# Designing a minibinder against an RxLR effector protein

The target is an RxLR effector protein from the Patescibacteria group, possibly a single domain of it.

Target sequence: MKLGDFARKHKTLFWSTNAYDQLDERAVVEAVLNYGDWETVKELFSIIGIKRTAEVFREWTRPELSRTNYYPKITHYFRLYFDRYAH

Starting binder sequence: QDDLYELLRALMDFKGMGGSDAEFIIDIGRENGLRTAEDFRRYYEENRDSLSEDERRLFEEVIRMLEEMEAAQ

Co-folded model of the target and the binder:
């Protein structure tokens, strides 16, 4: 499944756009981790892999960034989750 | 370093489960060295007769949560 097809299937997560095929991987990961339920998170993992998801998440939650698009509780949970399961 | 119990606390908070439920599970985990879904399942199966009905439901939900996290990788 392509990311555009996945985003179209879960369009309530991408309410600000109808251009699903133009969403990049960063935007999809952000929406899924911030707003998706666990089943949707697992589906994302099956498409791009847990290691790739963790890489994207870590890159965009680095403390050097002036801001992040992830909620604090989401950042806290997924940092711990990926540290344990996504080496 | 043992981040499992902080991970469980964060997940249980995320799912709206009470802080006292999280501490109950975490205390048992620490006291018994429970580190995986299988560890918690084995403990639960060996001790379920000493748990209240509400405690059994809590354990079953936590085991399910751990199994889901482990299986997603």
């Amino acid at each position: 499944m392509k990311l555009g097809d996945f985003a179209r299937k879960h369009k309530t997560l991408f309410w600000s756009t109808n251009a699903y095929d133009q969403l990049d991987e960063r935007a999809v990961v952000e929406a899924v981790l911030n707003y998706g339920d666990w089943e949707t998170v697992k589906e994302l993992f099956s498409i791009i892999g847990i290691k790739r998801t963790a890489e994207v998440f870590r890159e965009w939650t680095r403390p050097e960034l002036s801001r992040t698009n992830y909620y604090p509780k989401i950042t806290h949970y997924f940092r711990l989750y990926f540290d344990r399961y996504a080496h | 370093q043992d981040d499992l119990y902080e991970l469980l606390r964060a997940l249980m908070d995320f799912k709206g489960m009470g802080g006292s439920d999280a501490e109950f599970i975490i205390d048992i985990g620490r006291e018994n060295g429970l580190r995986t879904a299988e560890d918690f399942r084995r403990y639960y199966e060996e001790n379920r007769d000493s748990l209240s009905e509400d405690e059994r439901r809590l354990f079953e939900e936590v085991i399910r949560m751990l199994e889901e996290m482990e299986a997603a990788q």

All structures here are computer models, and every effect on binding is predicted from them rather than measured.

1. The first variant of the binder is L11D+E68L+A72N. In the starting design, L11 rests against the target's Y77, E68 against its W38, and A72 against its K42 and F45. Predicted binding is about the same, so the starting design remains the current lead. D11 stays on Y77 and adds a hydrogen bond to it, N72 keeps the alanine's partners, and L68 has no lasting hold on the target. Nearby, the binder's F14 picks up the target's K73 and Y77, while L7 loses the target's R84. These gains and losses may simply cancel.

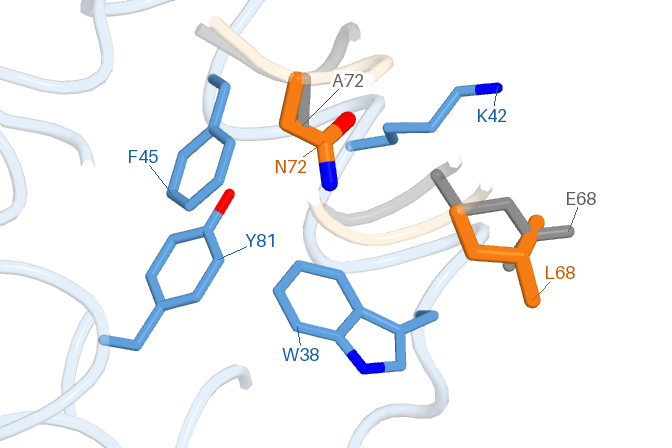
A72N and E68L near the target's W38, K42, F45 and Y81, with old side chains in gray, new ones in orange and target residues in blue. The close-ups each come from a single predicted structure, whose polar contacts are dashed; only those that persist from model to model count as bonds in the text.

2. Next comes E6D+L11F+M69L. E6 only grazes the target's L80, and L11 touches its Y77. M69, in the binder's fourth helix, lies against the target's Y77, Y81 and Y85, with a backbone hydrogen bond to Y81. This variant is predicted to bind worse. The model cannot place it reliably, so there are no new contacts to read. Branched leucine may fit the tyrosines less well than flexible methionine does, but either of the other substitutions could be responsible.

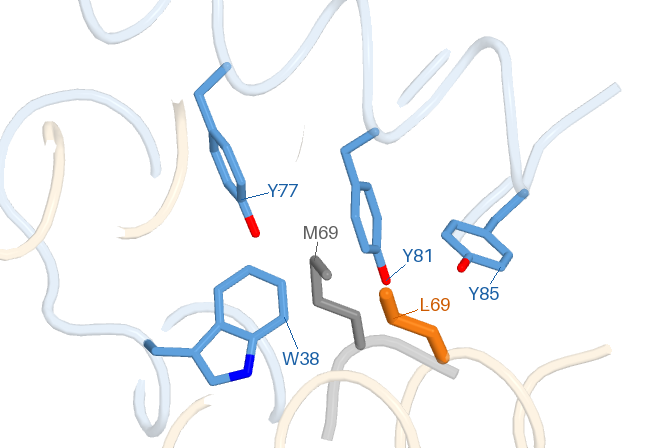
M69L with the target's W38, Y77, Y81 and Y85.

3. G29A adds a methyl group in the binder's second helix, where the glycine makes no regular contact with the target. The prediction is for worse binding, with an uncertain docking position. Contacts do not explain this. Alanine usually suits a helix, so perhaps the binder's own fold has little room here.

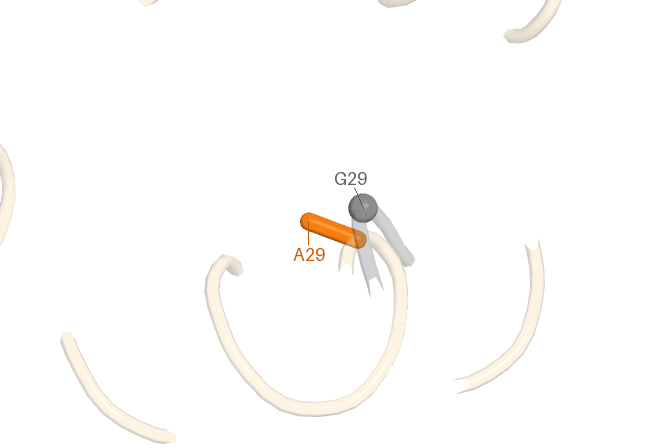
G29A, with no target residue close enough to be drawn.

4. A10H replaces a small residue in the binder's first helix that sits against the target's Y77. The variant is predicted to bind much worse, and no dependable arrangement of the two proteins emerges. Alanine probably lets the helix come close to the tyrosine ring, whereas a bulky, polar imidazole would push it away.

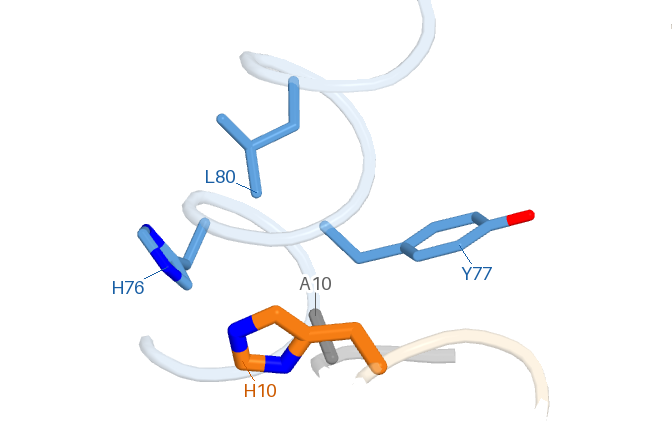
A10H beside the target's H76, Y77 and L80.

5. A10M puts a long, flexible, nonpolar side chain at the same contact with the target's Y77. It is predicted to bind worse, though by less than the histidine variant. The complex is again uncertain. Methionine may bend aside more easily than a ring can, yet still need more space than this spot offers.

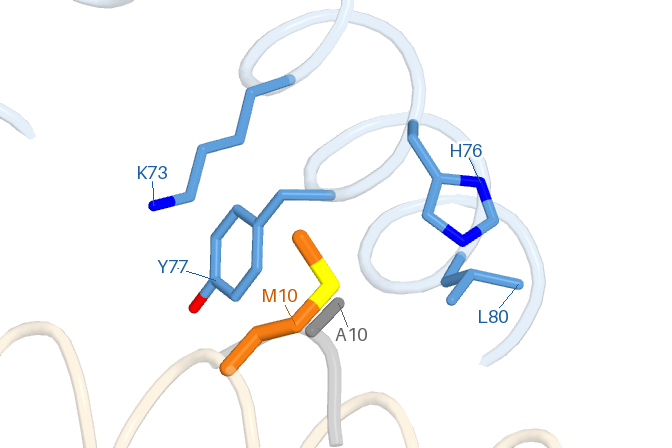
A10M among the target's K73, H76, Y77 and L80.

6. D3M+E68I+Q73L makes three polar binder residues hydrophobic. D3 brushes the target's L80, E68 leans on its W38, and Q73, at the binder's tip, meets its Y85. Predicted binding is much worse, and the model finds no convincing fit. The blame cannot be divided, but greasy side chains are evidently no automatic gain, even beside aromatic target residues.

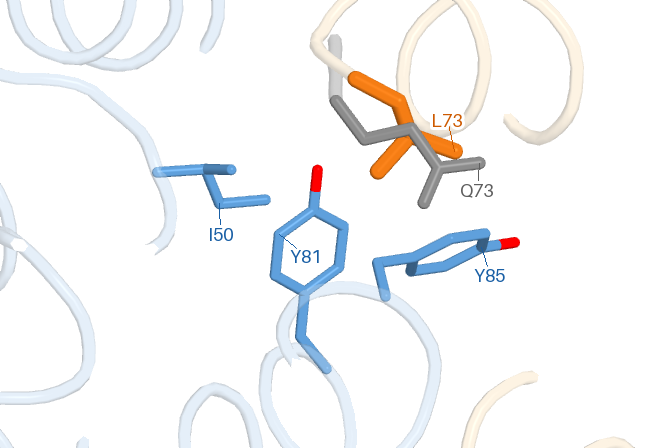
Q73L near the target's I50, Y81 and Y85.

7. A72Q lengthens the binder residue that nestles against the target's K42 and F45. This variant is expected to bind much worse than the current lead. Its placement is unresolved, but crowding is a plausible cause. The shorter asparagine was accommodated here in variant 1, albeit alongside other substitutions, so length seems a likelier problem than polarity.

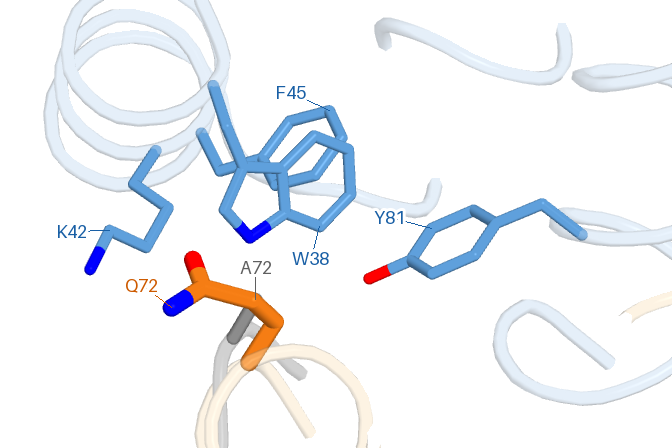
A72Q with the target's W38, K42, F45 and Y81.

8. A10I+R35V+A72Q changes the alanine facing the target's Y77 and the one facing its K42 and F45. It also replaces the binder's R35, a loop residue whose backbone hydrogen-bonds to the target's R84 while their positive charges sit close together. The combination is predicted to bind worse, with no trustworthy model of the complex. The drop is smaller than for A72Q alone. Relief of charge repulsion might contribute, but R35V is not tested separately.

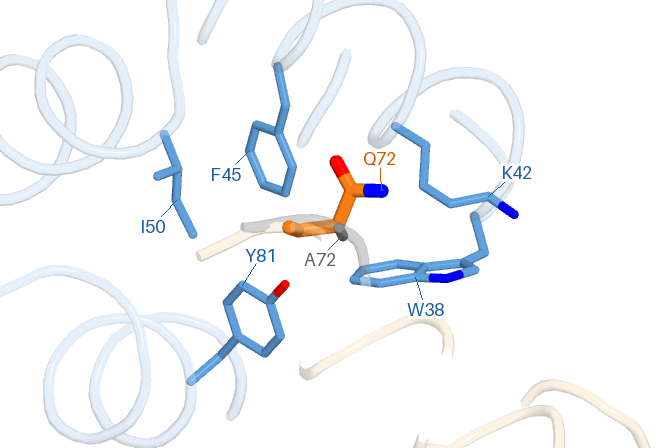
A72Q next to the target's W38, K42, F45, I50 and Y81.

9. L7W enlarges a first-helix leucine that is surrounded by the target's Y77, L80, Y81 and R84. Binding is predicted to be much worse, and the binder has no well-defined position. Leucine appears to fill this hollow already, so a rigid indole would probably force the surfaces apart.

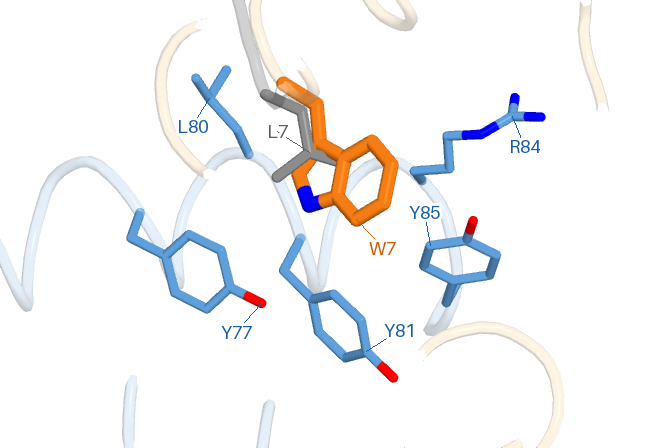
L7W among the target's Y77, L80, Y81, R84 and Y85.

10. E68H swaps the binder glutamate lying against the target's W38 for a ring. The variant is predicted to bind worse. Histidine can stack with tryptophan in principle, but the model gives no reliable geometry to suggest that it does here, and the cause of the loss is unclear.

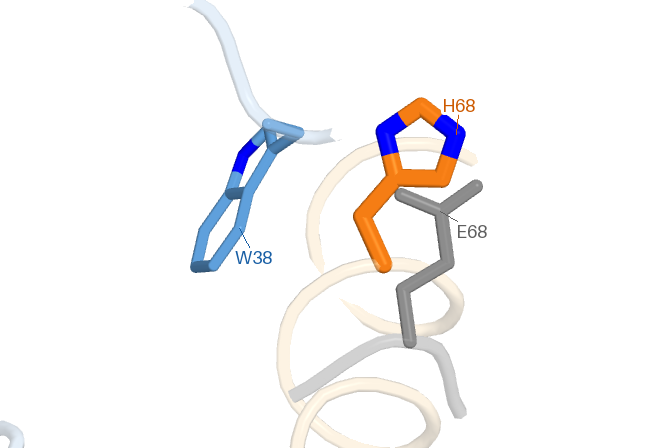
E68H beside the target's W38.

11. In L4D+F14Y+E68D, the outgoing binder residues are L4, which touches the target's R84, F14, which touches its I74, and E68, which touches its W38. This variant is predicted to bind much better and becomes the current lead. D4 forms a salt bridge with R84. Y14 reaches across the target's W38, I74, Y77 and F78, a largely aromatic patch well suited to a ring. D68 makes a backbone hydrogen bond with W38, although it sits near the like charge of the target's E39. Elsewhere, the binder's D13 loses its salt bridge to the target's K73, and R35 loses both its hydrogen bond and its charge clash with R84. Broader aromatic contact and better charge pairing may both help, but no single substitution can take the credit.

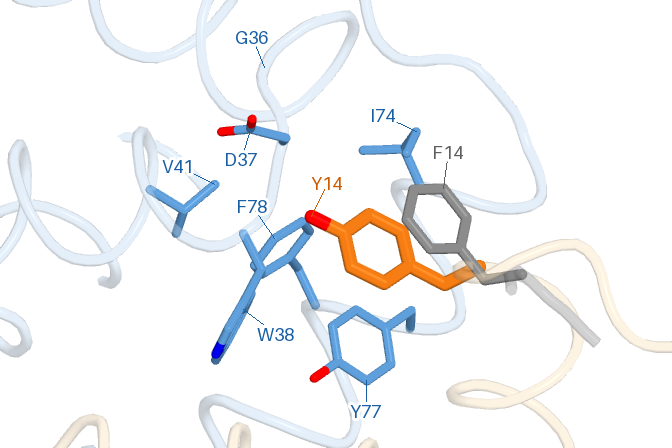
F14Y with the target's W38, I74, Y77, F78 and neighboring residues.

12. Y14L, made on the new lead, removes the ring that spans the target's W38, I74, Y77 and F78. It is predicted to bind worse, so tyrosine stays. L14 keeps I74 and Y77 and adds the target's K73, but no longer reaches W38 or F78. The binder's D13 regains its salt bridge to K73, while D68 loses its hydrogen bond to W38 and its proximity to E39. Even with those more favorable charges, the smaller side chain falls short, which suggests that covering the aromatic patch matters more.

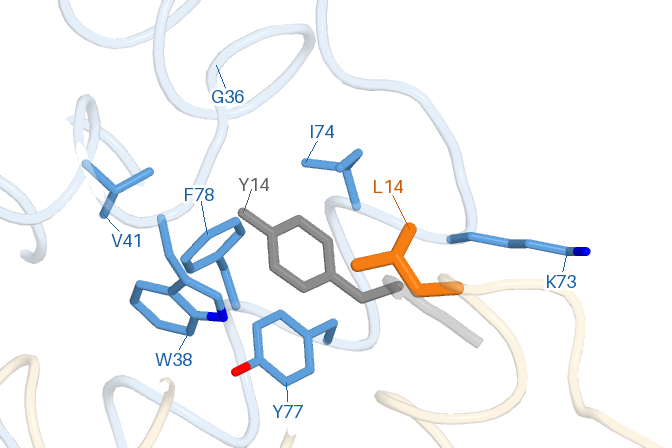
Y14L with the target's W38, K73, I74, Y77, F78 and neighboring residues.

13. A10L puts a branched hydrophobic residue in place of the binder alanine touching the target's Y77. The model predicts much worse binding and cannot settle on a complex. Together with histidine and methionine, leucine points to a shortage of space at this position, whatever the chemistry.

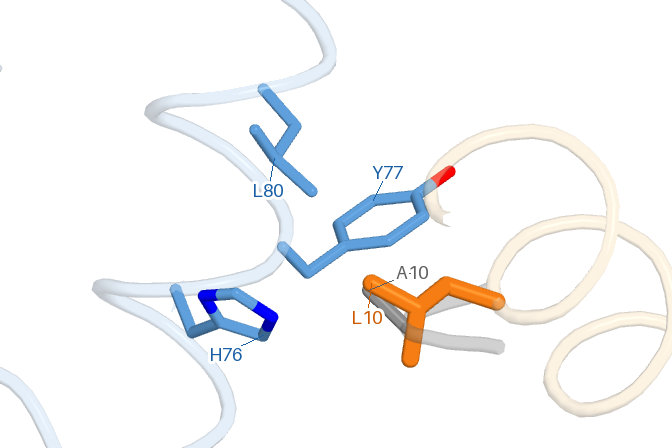
A10L beside the target's H76, Y77 and L80.

14. A10T+K15W+D68M alters both the first and fourth helices of the binder. A10 contacts the target's Y77, K15 just skims its W38, and D68 has the backbone hydrogen bond with W38, close to E39. The variant is predicted to bind much worse, and its docking is unreliable. Threonine is bigger than alanine and less comfortable in a helix, and the other two substitutions could crowd W38. Any of them might outweigh the benefit of removing a negative charge near E39.

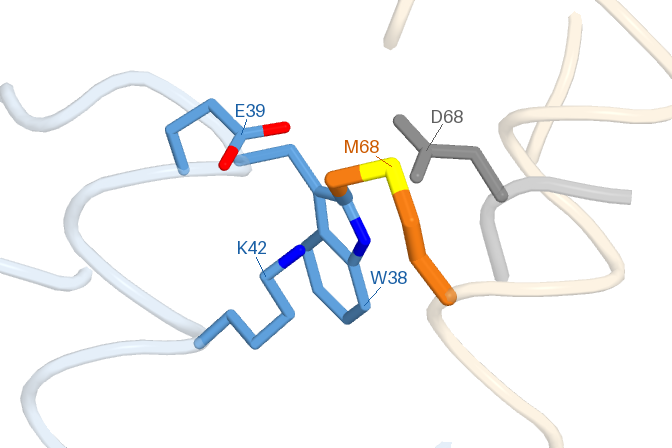
D68M near the target's W38, E39 and K42.

15. G19P replaces a glycine at the start of the binder's second helix that has no consistent contact with the target. The variant is predicted to bind better and takes over as the current lead. P19 also stays clear of the target, so contacts do not account for the gain. Proline restricts the backbone and is often welcome in a helix's first turn, so it may steady the shape that the binder presents.

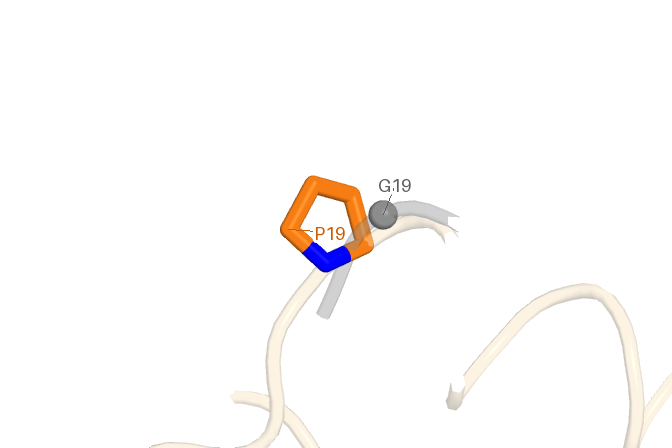
G19P, with no target residue near enough to be shown.

16. Y14N puts a small polar amide in place of the binder tyrosine that covers the target's W38, I74, Y77 and F78. Predicted binding is much worse, with no credible placement, and the current lead is kept. Leucine at least preserved some nonpolar contact here. Asparagine offers neither that surface nor the ring's reach, which probably explains the larger loss.

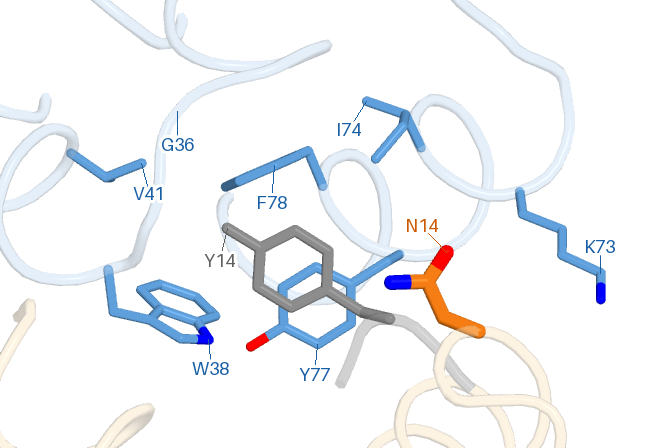
Y14N with the target's W38, I74, Y77, F78 and neighboring residues.

The best design overall is variant 15, which carries L4D+F14Y+G19P+E68D. It is predicted to bind much better than the starting design, and its interface is modelled with confidence.

Final binder sequence: QDDDYELLRALMDYKGMGPSDAEFIIDIGRENGLRTAEDFRRYYEENRDSLSEDERRLFEEVIRMLEDMEAAQ

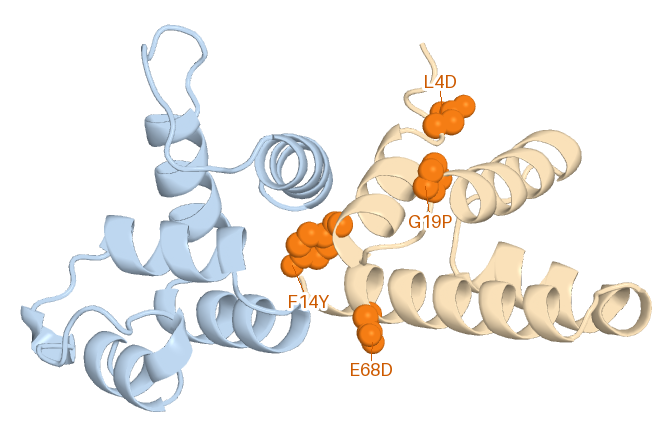
The whole final complex, with the target in pale blue, the binder in pale orange and the side chains that differ from the start as orange spheres.

The predictions favor a binder that fits closely around the target's Y77, which is touched by the binder's L7, A10, L11, Y14 and M69. Position 14 does best with a large aromatic side chain, here tyrosine, spanning the target's W38, I74, Y77 and F78. Position 7 favors leucine over tryptophan against Y77, L80 and R84, and position 10 favors alanine, since every variant that enlarges it is predicted to bind worse. Along the same helix, the binder's E6 meets the target's H76 and L80, and D13 meets its K73.

At the binder's other end, the favored arrangement keeps M69 against the target's Y77, Y81 and Y85, a short residue at 72 against W38 and K42, and Q73 on Y85. Aspartates at binder positions 4 and 68 belong to the best combination, but neither is tested alone. D68 keeps its backbone hydrogen bond with W38, whereas D4's salt bridge to R84 is not among the final model's contacts. Away from the interface, the predictions prefer proline at 19 and glycine at 29. They argue against extra bulk at 7, 10 and 72, against giving up the ring at 14, and against assuming that a more hydrophobic surface will bind better.